User: The target is a DUF397 domain-containing protein from Streptomyces: MHTFHWQMSSYCGEGESCVHVAATARAIHITESADPSGAILTTTPGAFSTLVQALKGEREVTVGRPTGIEVVLGEDNTVRIRAAATPGTAVTTDRPRWDTFVRGVRAGEFDHFLART

The starting design is an antibody Fv: VH: QVQLQQSGPRLVRPSQTLSLTCAISGDSVSSPNVFWSWIRQSPSRGLEWLGRTHYYNSANNKYAVSVESRITVNPDTSRNQFTLQLNSVTPEDTALYYCARAQRPYPRTSALAYWGQGTLVTVSS VL: QSALTQPASVSGSPGQSITISCTGTSSDIKNLDGVHWYQQHPDKAPKVLLYEVSKRASGVSSRFSGSKSGNTASLTISGLQAEDQADYHCQSFDSNNRRVFGGGTKLTVL

Here is the predicted structure of the unmutated complex.
Amino acid sequence: MHTFHWQMSSYCGEGESCVHVAATARAIHITESADPSGAILTTTPGAFSTLVQALKGEREVTVGRPTGIEVVLGEDNTVRIRAAATPGTAVTTDRPRWDTFVRGVRAGEFDHFLART
Amino acid sequence: QVQLQQSGPRLVRPSQTLSLTCAISGDSVSSPNVFWSWIRQSPSRGLEWLGRTHYYNSANNKYAVSVESRITVNPDTSRNQFTLQLNSVTPEDTALYYCARAQRPYPRTSALAYWGQGTLVTVSS
Amino acid sequence: QSALTQPASVSGSPGQSITISCTGTSSDIKNLDGVHWYQQHPDKAPKVLLYEVSKRASGVSSRFSGSKSGNTASLTISGLQAEDQADYHCQSFDSNNRRVFGGGTKLTVL
Repeated sequence: MHTFHWQMSSYCGEGESCVHVAATARAIHITESADPSGAILTTTPGAFSTLVQALKGEREVTVGRPTGIEVVLGEDNTVRIRAAATPGTAVTTDRPRWDTFVRGVRAGEFDHFLART
Repeated sequence: QVQLQQSGPRLVRPSQTLSLTCAISGDSVSSPNVFWSWIRQSPSRGLEWLGRTHYYNSANNKYAVSVESRITVNPDTSRNQFTLQLNSVTPEDTALYYCARAQRPYPRTSALAYWGQGTLVTVSS
Repeated sequence: QSALTQPASVSGSPGQSITISCTGTSSDIKNLDGVHWYQQHPDKAPKVLLYEVSKRASGVSSRFSGSKSGNTASLTISGLQAEDQADYHCQSFDSNNRRVFGGGTKLTVL
């Protein structure tokens, strides 16, 4: 499905490639518009909520259970995002675009995905 | 349906400030992920993007290099509109002025999908 | 002039195919994956024709198609009709996230 209602951070410039988030009935979708693979990560609202709270520093990871979203920061400025439920699908981005997404998360821009999905 | 309605003067004297207004219906100037632009068109320059405003993050406001020292673009949530101010105009600023709204579908489409009707502004003595 | 170069004019006869090019001539222009095309009839505002190189806006005939190769995007109109006579503008972004329009192409249908 290529017509999701994608949202990016307001810290992304017009016409820039950015991390995007969308919701459908029971799922959260994440992609990055410059990823040549075109990968779309599909996850749960719960897993996304855990990621959002962790990025805000509002939730400690009190249990080391890898059931949510994994973010791997590579030495080559690469950032890979995958969900434990679909480990074969990874969204590839870079550190600046990831940091821009984190700024948006910390500004509360994605909070409505947690309450309404 | 989103509609953009322009208003403002058609004649401005050199050295004065050109002020135009774009009223929005069917949408809000404060809509997230939406950018609001001004564009002008003249025979000598064709279409020229002048600048944009973004309600959520004014750091995303950008202006064309050719006018950046003289221009501001501001949202007005109380009247659901956005404005153009271009200071110190000269006859070279004579043009047909448009407001426009971009929408951002995946992946990075920012096509100017909605345009105002246009305002021909003449700058002369 | 513009960092996006278009031919000033192109002409064709009804039923023919024509192509309008849009070439990034400056390192300041980002890759053309985000190029958009607008059609403008006289005394009208531009309308989105194609976005993201090749995607047609709602209601746009399949006679309009787009492609890119290297630093050049192309708009192709097949089965030319009289109403296709208009100005055509390409638009992209520069490296500072500013919109840049090409100089425009006047299409004449003979």

How does it sit on the target?

Expert: Every structure and outcome here is a computed prediction, not a laboratory measurement. Numbering is sequential along each chain, and binder residues are marked heavy or light.

The Fv mostly holds a target loop running from Trp6 to Gly15. Target Glu14 forms salt bridges with heavy Arg52 and light Arg99, and lies against heavy Phe35 and light Phe93. Heavy Asn33, heavy Asn57, heavy Asn60 and light Asn97 hydrogen-bond to the loop's backbone, while CDR-H3 reaches target Trp6, Met8, Thr31 and Ser33.

User: Evaluate heavy R52H, heavy S110D and light F93Y together: better binder, worse binder, or equivalent?

Expert: A far worse binder, as predicted. No reliable pose emerges. In CDR-H2, heavy Arg52 gives way to a shorter, mostly neutral histidine, while heavy Asp110 puts an acid where serine grazed target Glu14. Both plausibly make that glutamate less welcome, though their effects cannot be separated from the hydroxyl added by light Tyr93.

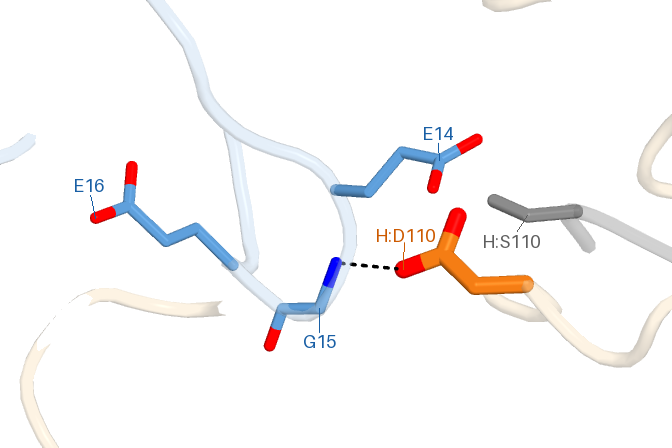
Heavy S110D, with the old side chain gray, the new one orange, and target Glu14, Gly15 and Glu16 blue. Each close-up shows one of several predicted models, with close polar atoms joined by dashes; the text goes by what most predictions agree on, which may be fewer bonds.

User: What's the binding outcome of heavy F35W?

Expert: A large predicted reduction. Heavy Phe35, in CDR-H1, rests against target Met8 and Glu14, and with tryptophan the candidate cannot be placed confidently. The larger ring may fit that space poorly.

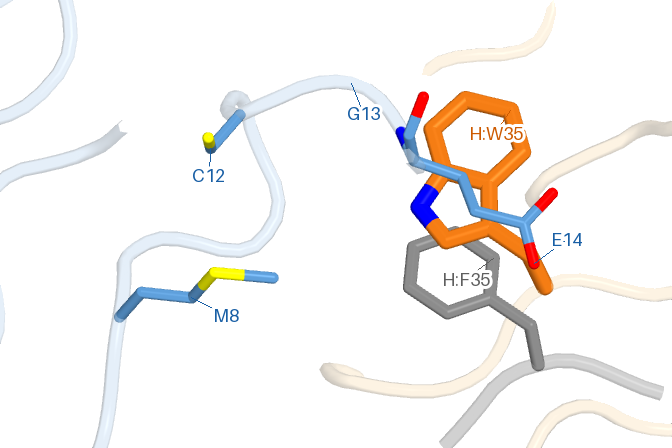
Heavy F35W beside target Met8, Cys12, Gly13 and Glu14.

User: Tag the candidate carrying heavy N57I, heavy N60F and light R99K: better, worse, or tie.

Expert: Worse, by a wide predicted margin. The two CDR-H2 asparagines bond to the backbone of target Ser10, and heavy Asn60 also to that of Cys12. Hydrophobic side chains cannot make such bonds, which may explain why no convincing complex forms, although the salt-bridging light Arg99 changes too.

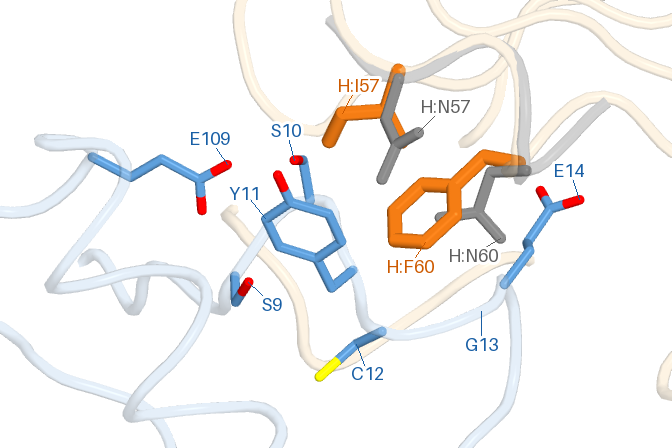
Heavy N60F and N57I laid onto the earlier pose, near target Ser9 through Glu14.

User: Is it correct to say that light R99S outperforms the running best?

Expert: No, predicted performance is on par, so the starting design stays. Serine gives up this CDR-L3 salt bridge to target Glu14, and heavy Asn33 and Phe35 lose contacts with target Met8. Meanwhile, heavy Ala59 meets target Tyr11, heavy Ala102 meets target Glu14, and light Asn97 meets target Glu16. The bridge seems dispensable, perhaps because these gains compensate.

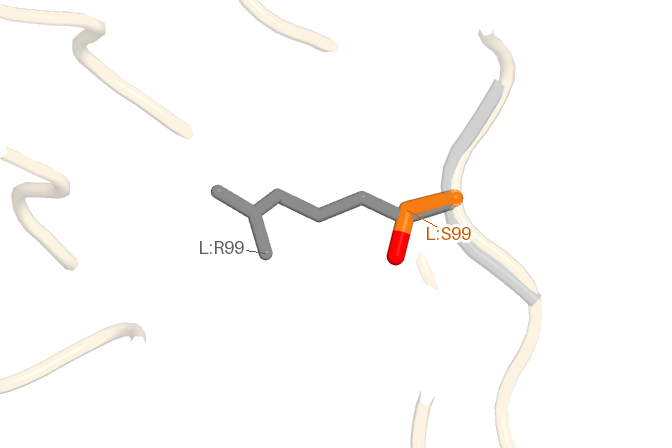
Light R99S, with the old binder laid onto the new pose and no target residue near enough to draw.

User: Predict the consequence of heavy N33R for target engagement.

Expert: Probably much weaker engagement. Heavy Asn33, in CDR-H1, nestles against target Gln7 and Met8 and bonds to the latter's backbone. Arginine leaves the pose unresolved, possibly because it is too long for that close approach.

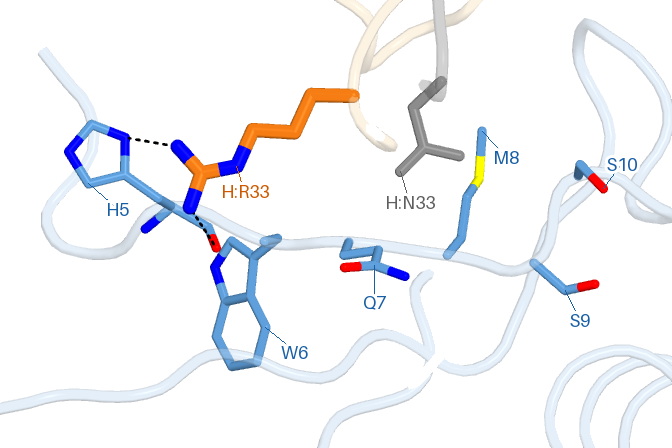
Heavy N33R alongside target His5 through Ser10.

User: Evaluate heavy N33D, R52K and P107H together: better, worse, or equivalent?

Expert: A far worse predicted binder. The original residues touch target Gln7 and Met8, Glu14, and Ser33, respectively, and the candidate has no dependable pose. Lysine keeps arginine's charge but lacks its flat hydrogen-bonding group, which could matter, yet any of the three substitutions could be responsible.

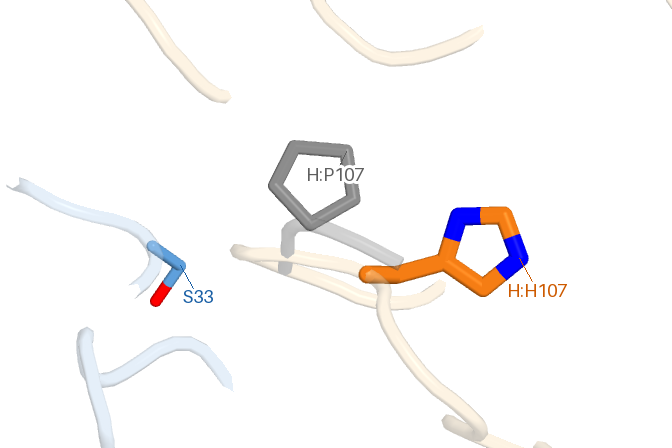
Heavy P107H laid onto the earlier pose, beside target Ser33.

User: What's the binding outcome of heavy F35L?

Expert: A steep computed reduction. Leucine removes the aromatic ring lying against target Met8 and Glu14, and no trustworthy arrangement remains. With both a larger and a smaller replacement faring badly, shape seems to matter beyond hydrophobicity.

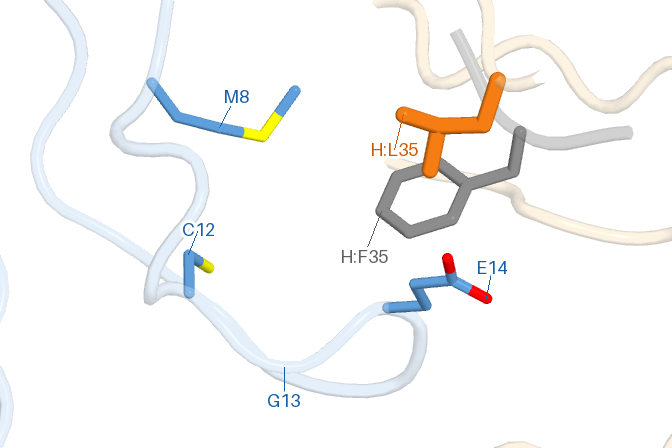
Heavy F35L with target Met8, Cys12, Gly13 and Glu14.

User: Tag light N97D with one of: better, worse, tie.

Expert: Better in the prediction, and it becomes the running best. In CDR-L3, aspartate keeps asparagine's contact with target Gly13 and its bond to the Glu14 backbone, and adds one to the Gly15 backbone. A carboxylate can accept hydrogen bonds from successive backbone NH groups. That apparently outweighs both the like charge of nearby target Glu16 and heavy Phe35 losing touch with target Met8.

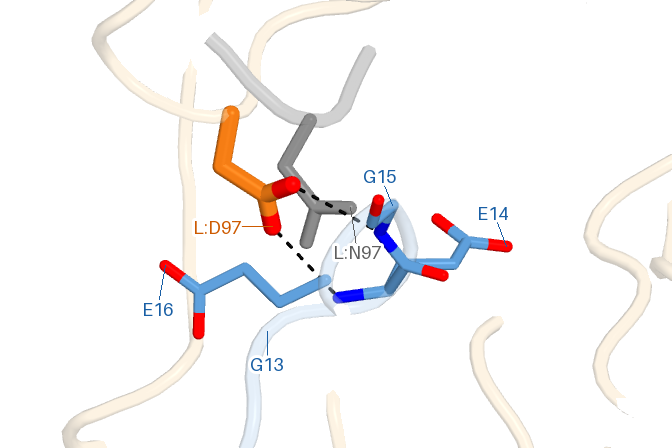
Light N97D beside target Gly13 through Glu16.

User: With light Asp97 carried forward, does heavy F35W outperform the running best?

Expert: No, it is predicted to underperform. Phenylalanine now touches only target Glu14, whereas tryptophan also reaches Met8 and Ser10. The contacts don't explain the decline, and touching more of the target need not mean fitting it better.

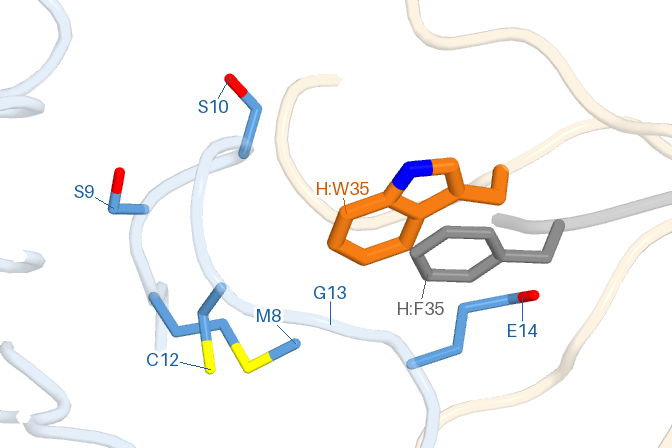
Heavy F35W among target residues including Met8, Ser10 and Glu14.

User: Predict the consequence of heavy N57V for target engagement.

Expert: Probably far weaker engagement. In the running best, heavy Asn57 bonds to both the backbone and side chain of target Ser10 and leans on Tyr11. Valine merely rests against that serine. The lost polar bonds are the likely cost, despite a new bond from heavy Asn33 to the target Trp6 backbone.

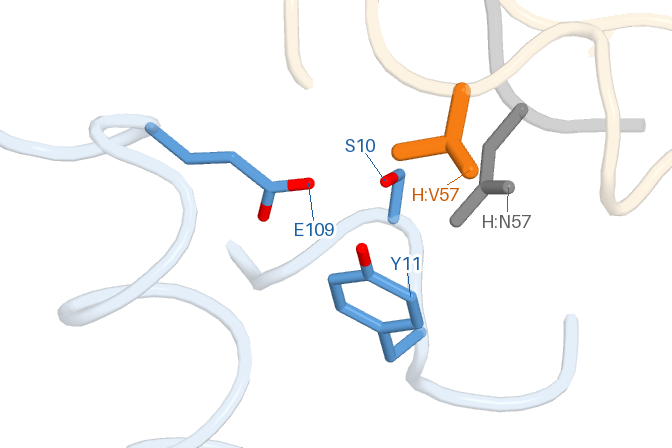
Heavy N57V near target Ser10, Tyr11 and Glu109.

User: Evaluate heavy R52H alone: better binder, worse binder, or equivalent?

Expert: A much worse binder, as modelled. The arginine that pairs with target Glu14 is gone, and no credible pose is found. Histidine probably lacks the reach and charge, and this salt bridge appears to matter far more than light Arg99's.

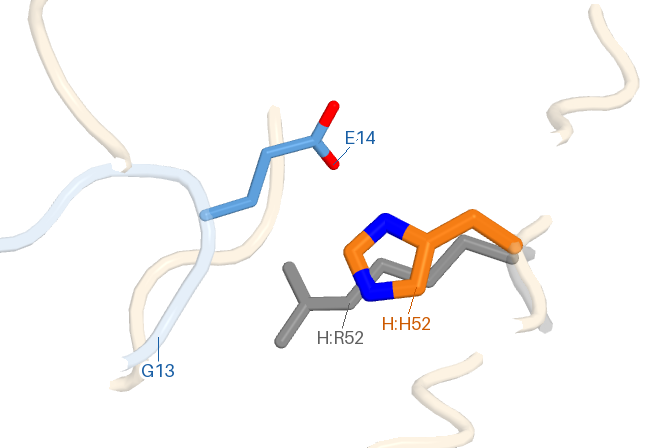
Heavy R52H laid onto the earlier pose, with target Gly13 and Glu14.

User: What's the binding outcome of heavy N57Y, heavy S110Y and light R99K?

Expert: A large expected reduction. Tyrosines replace small residues lying against target Ser10 and Glu14, lysine alters a salt-bridge partner, and the Fv's placement becomes uncertain. Crowding and the loss of heavy Asn57's bonds are plausible causes, but neither is isolated here.

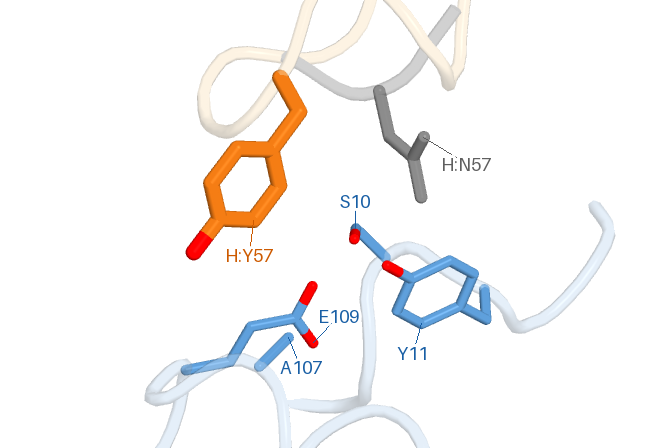
Heavy N57Y near target Ser10, Tyr11, Ala107 and Glu109.

User: Tag the candidate with heavy R52S, light F93Y and light D97K: better, worse, or tie.

Expert: Predicted to be far worse. It removes heavy Arg52's bridge to target Glu14, modifies the ring beside target Glu14 and Gly15, and swaps light Asp97's hydrogen-bond acceptor for a long cation. With no reliable pose, the blame cannot be divided.

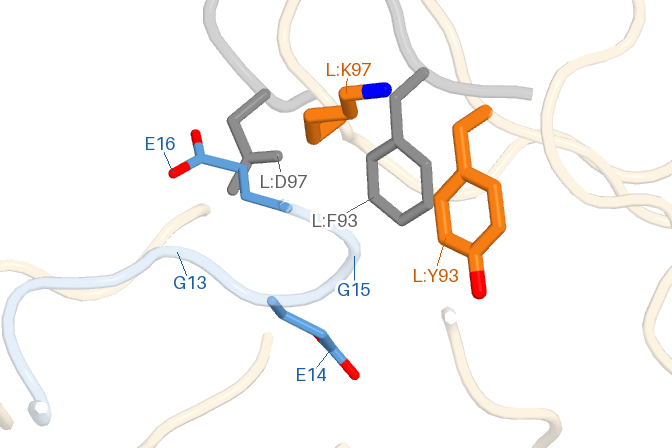
Light D97K and F93Y beside target Gly13 through Glu16.

User: Is it correct to say that heavy R52N outperforms the running best?

Expert: No, it underperforms badly in the prediction. Asparagine hydrogen-bonds to target Glu14 but offers no salt bridge. The pose shifts, bringing CDR-H1 against target Gln7 and Met8, while heavy Asn57 loses its bond to the target Ser10 side chain and heavy Asn60 loses its backbone bonds. This suggests heavy Arg52 also keeps CDR-H2 aligned with the loop.

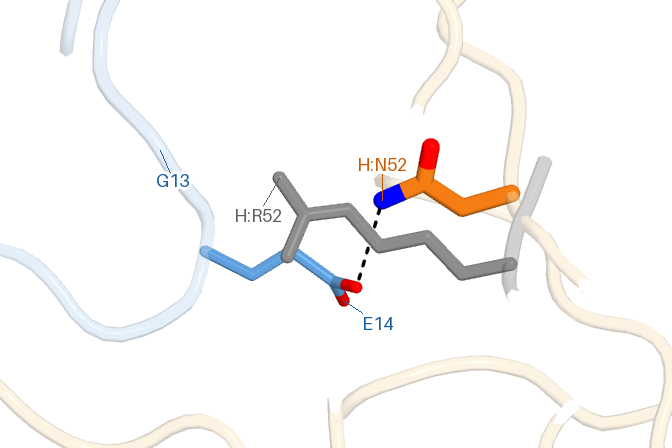
Heavy R52N with target Gly13 and Glu14.

User: Predict the consequence of heavy F35W, heavy R108Y and light F93Y for target engagement.

Expert: Probably much weaker engagement. Heavy Trp35 again extends from target Glu14 to Met8 and Ser10, light Tyr93 keeps phenylalanine's contacts, and heavy Tyr108 loses arginine's contact with target Ser33. The Fv shifts, so heavy Arg104 gains target Met8 and Glu14 while heavy Asn57 lets go of target Ser10. That loss may be the main cost, though no single substitution can be tied to it.

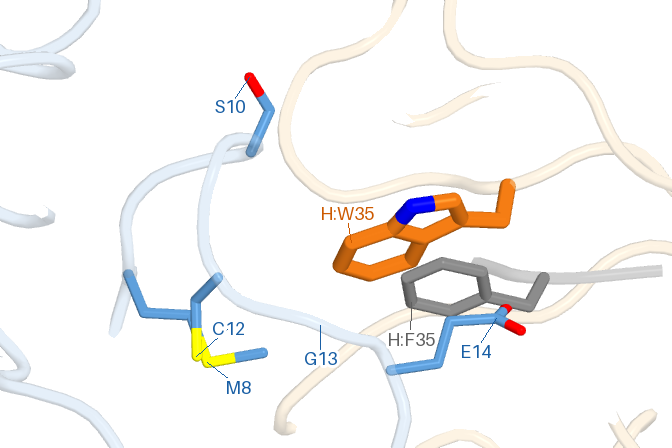
Heavy F35W with target Met8, Ser10 and Cys12 through Glu14.

User: Evaluate heavy H54L, heavy Y106Q and light G34Q together: better, worse, or equivalent?

Expert: A better predicted binder, and the new running best. Heavy Leu54 lies against target Ser10 as histidine did. In CDR-H3, heavy Gln106 touches target Thr3 where tyrosine touched Trp6, and in CDR-L1, light Gln34 just brushes target Gly15 where glycine had no lasting contact. Heavy Pro107 gains target Trp6 and His20, and heavy Asn33 settles against target Met8. Removing the bulky tyrosine may let the proline move in, but the credit belongs to the three substitutions as a set.

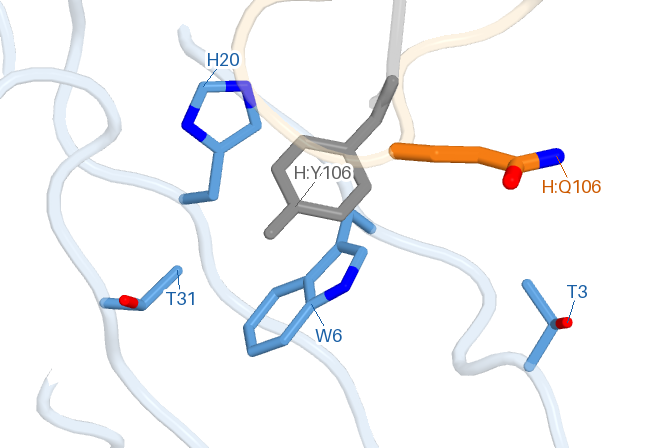
Heavy Y106Q with target Thr3, Trp6, His20 and Thr31.

User: Which design is best overall?

Expert: The one carrying light N97D, heavy H54L, heavy Y106Q and light G34Q. It is predicted to bind far better than the start, with moderate confidence in its modelled interface.

Its sequence is: VH: QVQLQQSGPRLVRPSQTLSLTCAISGDSVSSPNVFWSWIRQSPSRGLEWLGRTLYYNSANNKYAVSVESRITVNPDTSRNQFTLQLNSVTPEDTALYYCARAQRPQPRTSALAYWGQGTLVTVSS VL: QSALTQPASVSGSPGQSITISCTGTSSDIKNLDQVHWYQQHPDKAPKVLLYEVSKRASGVSSRFSGSKSGNTASLTISGLQAEDQADYHCQSFDSNDRRVFGGGTKLTVL

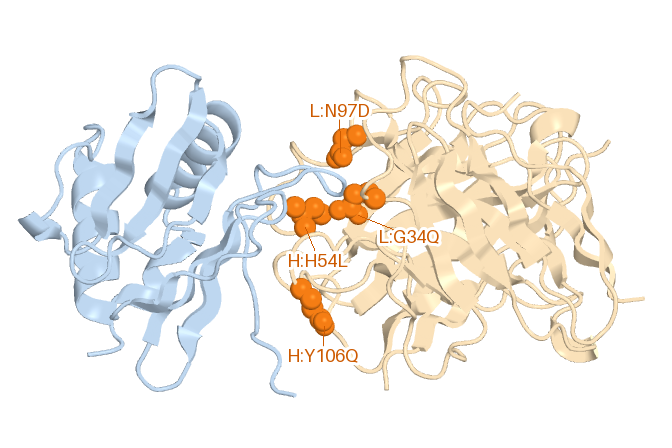
The whole final complex, with the target pale blue, the binder pale orange, and side chains that differ from the start as orange spheres.

User: What does this target want from a binder?

Expert: The predictions favor a close fit around target Glu14, with arginine at heavy 52 for the salt bridge and phenylalanine at heavy 35 for shape. Light Phe93 and the small heavy Ser110 also line this site, though they are only changed in combinations. Light Arg99 appears less important, since serine ties with it in the starting design.

On either side, they favor short polar side chains that bond to the loop's backbone: asparagine at heavy 33 and 57, probably also at heavy 60, and aspartate at light 97. Beyond the loop, heavy Pro107 sits against target Trp6, His20, Thr31 and Ser33, in a design where heavy Leu54, heavy Gln106 and light Gln34 are favored as a group.

They argue against replacing heavy Arg52, resizing heavy Phe35, or trading those asparagines for hydrophobic or long side chains. Extra contacts seem a poor exchange when they come with the loss of CDR-H2's hydrogen bonds to target Ser10.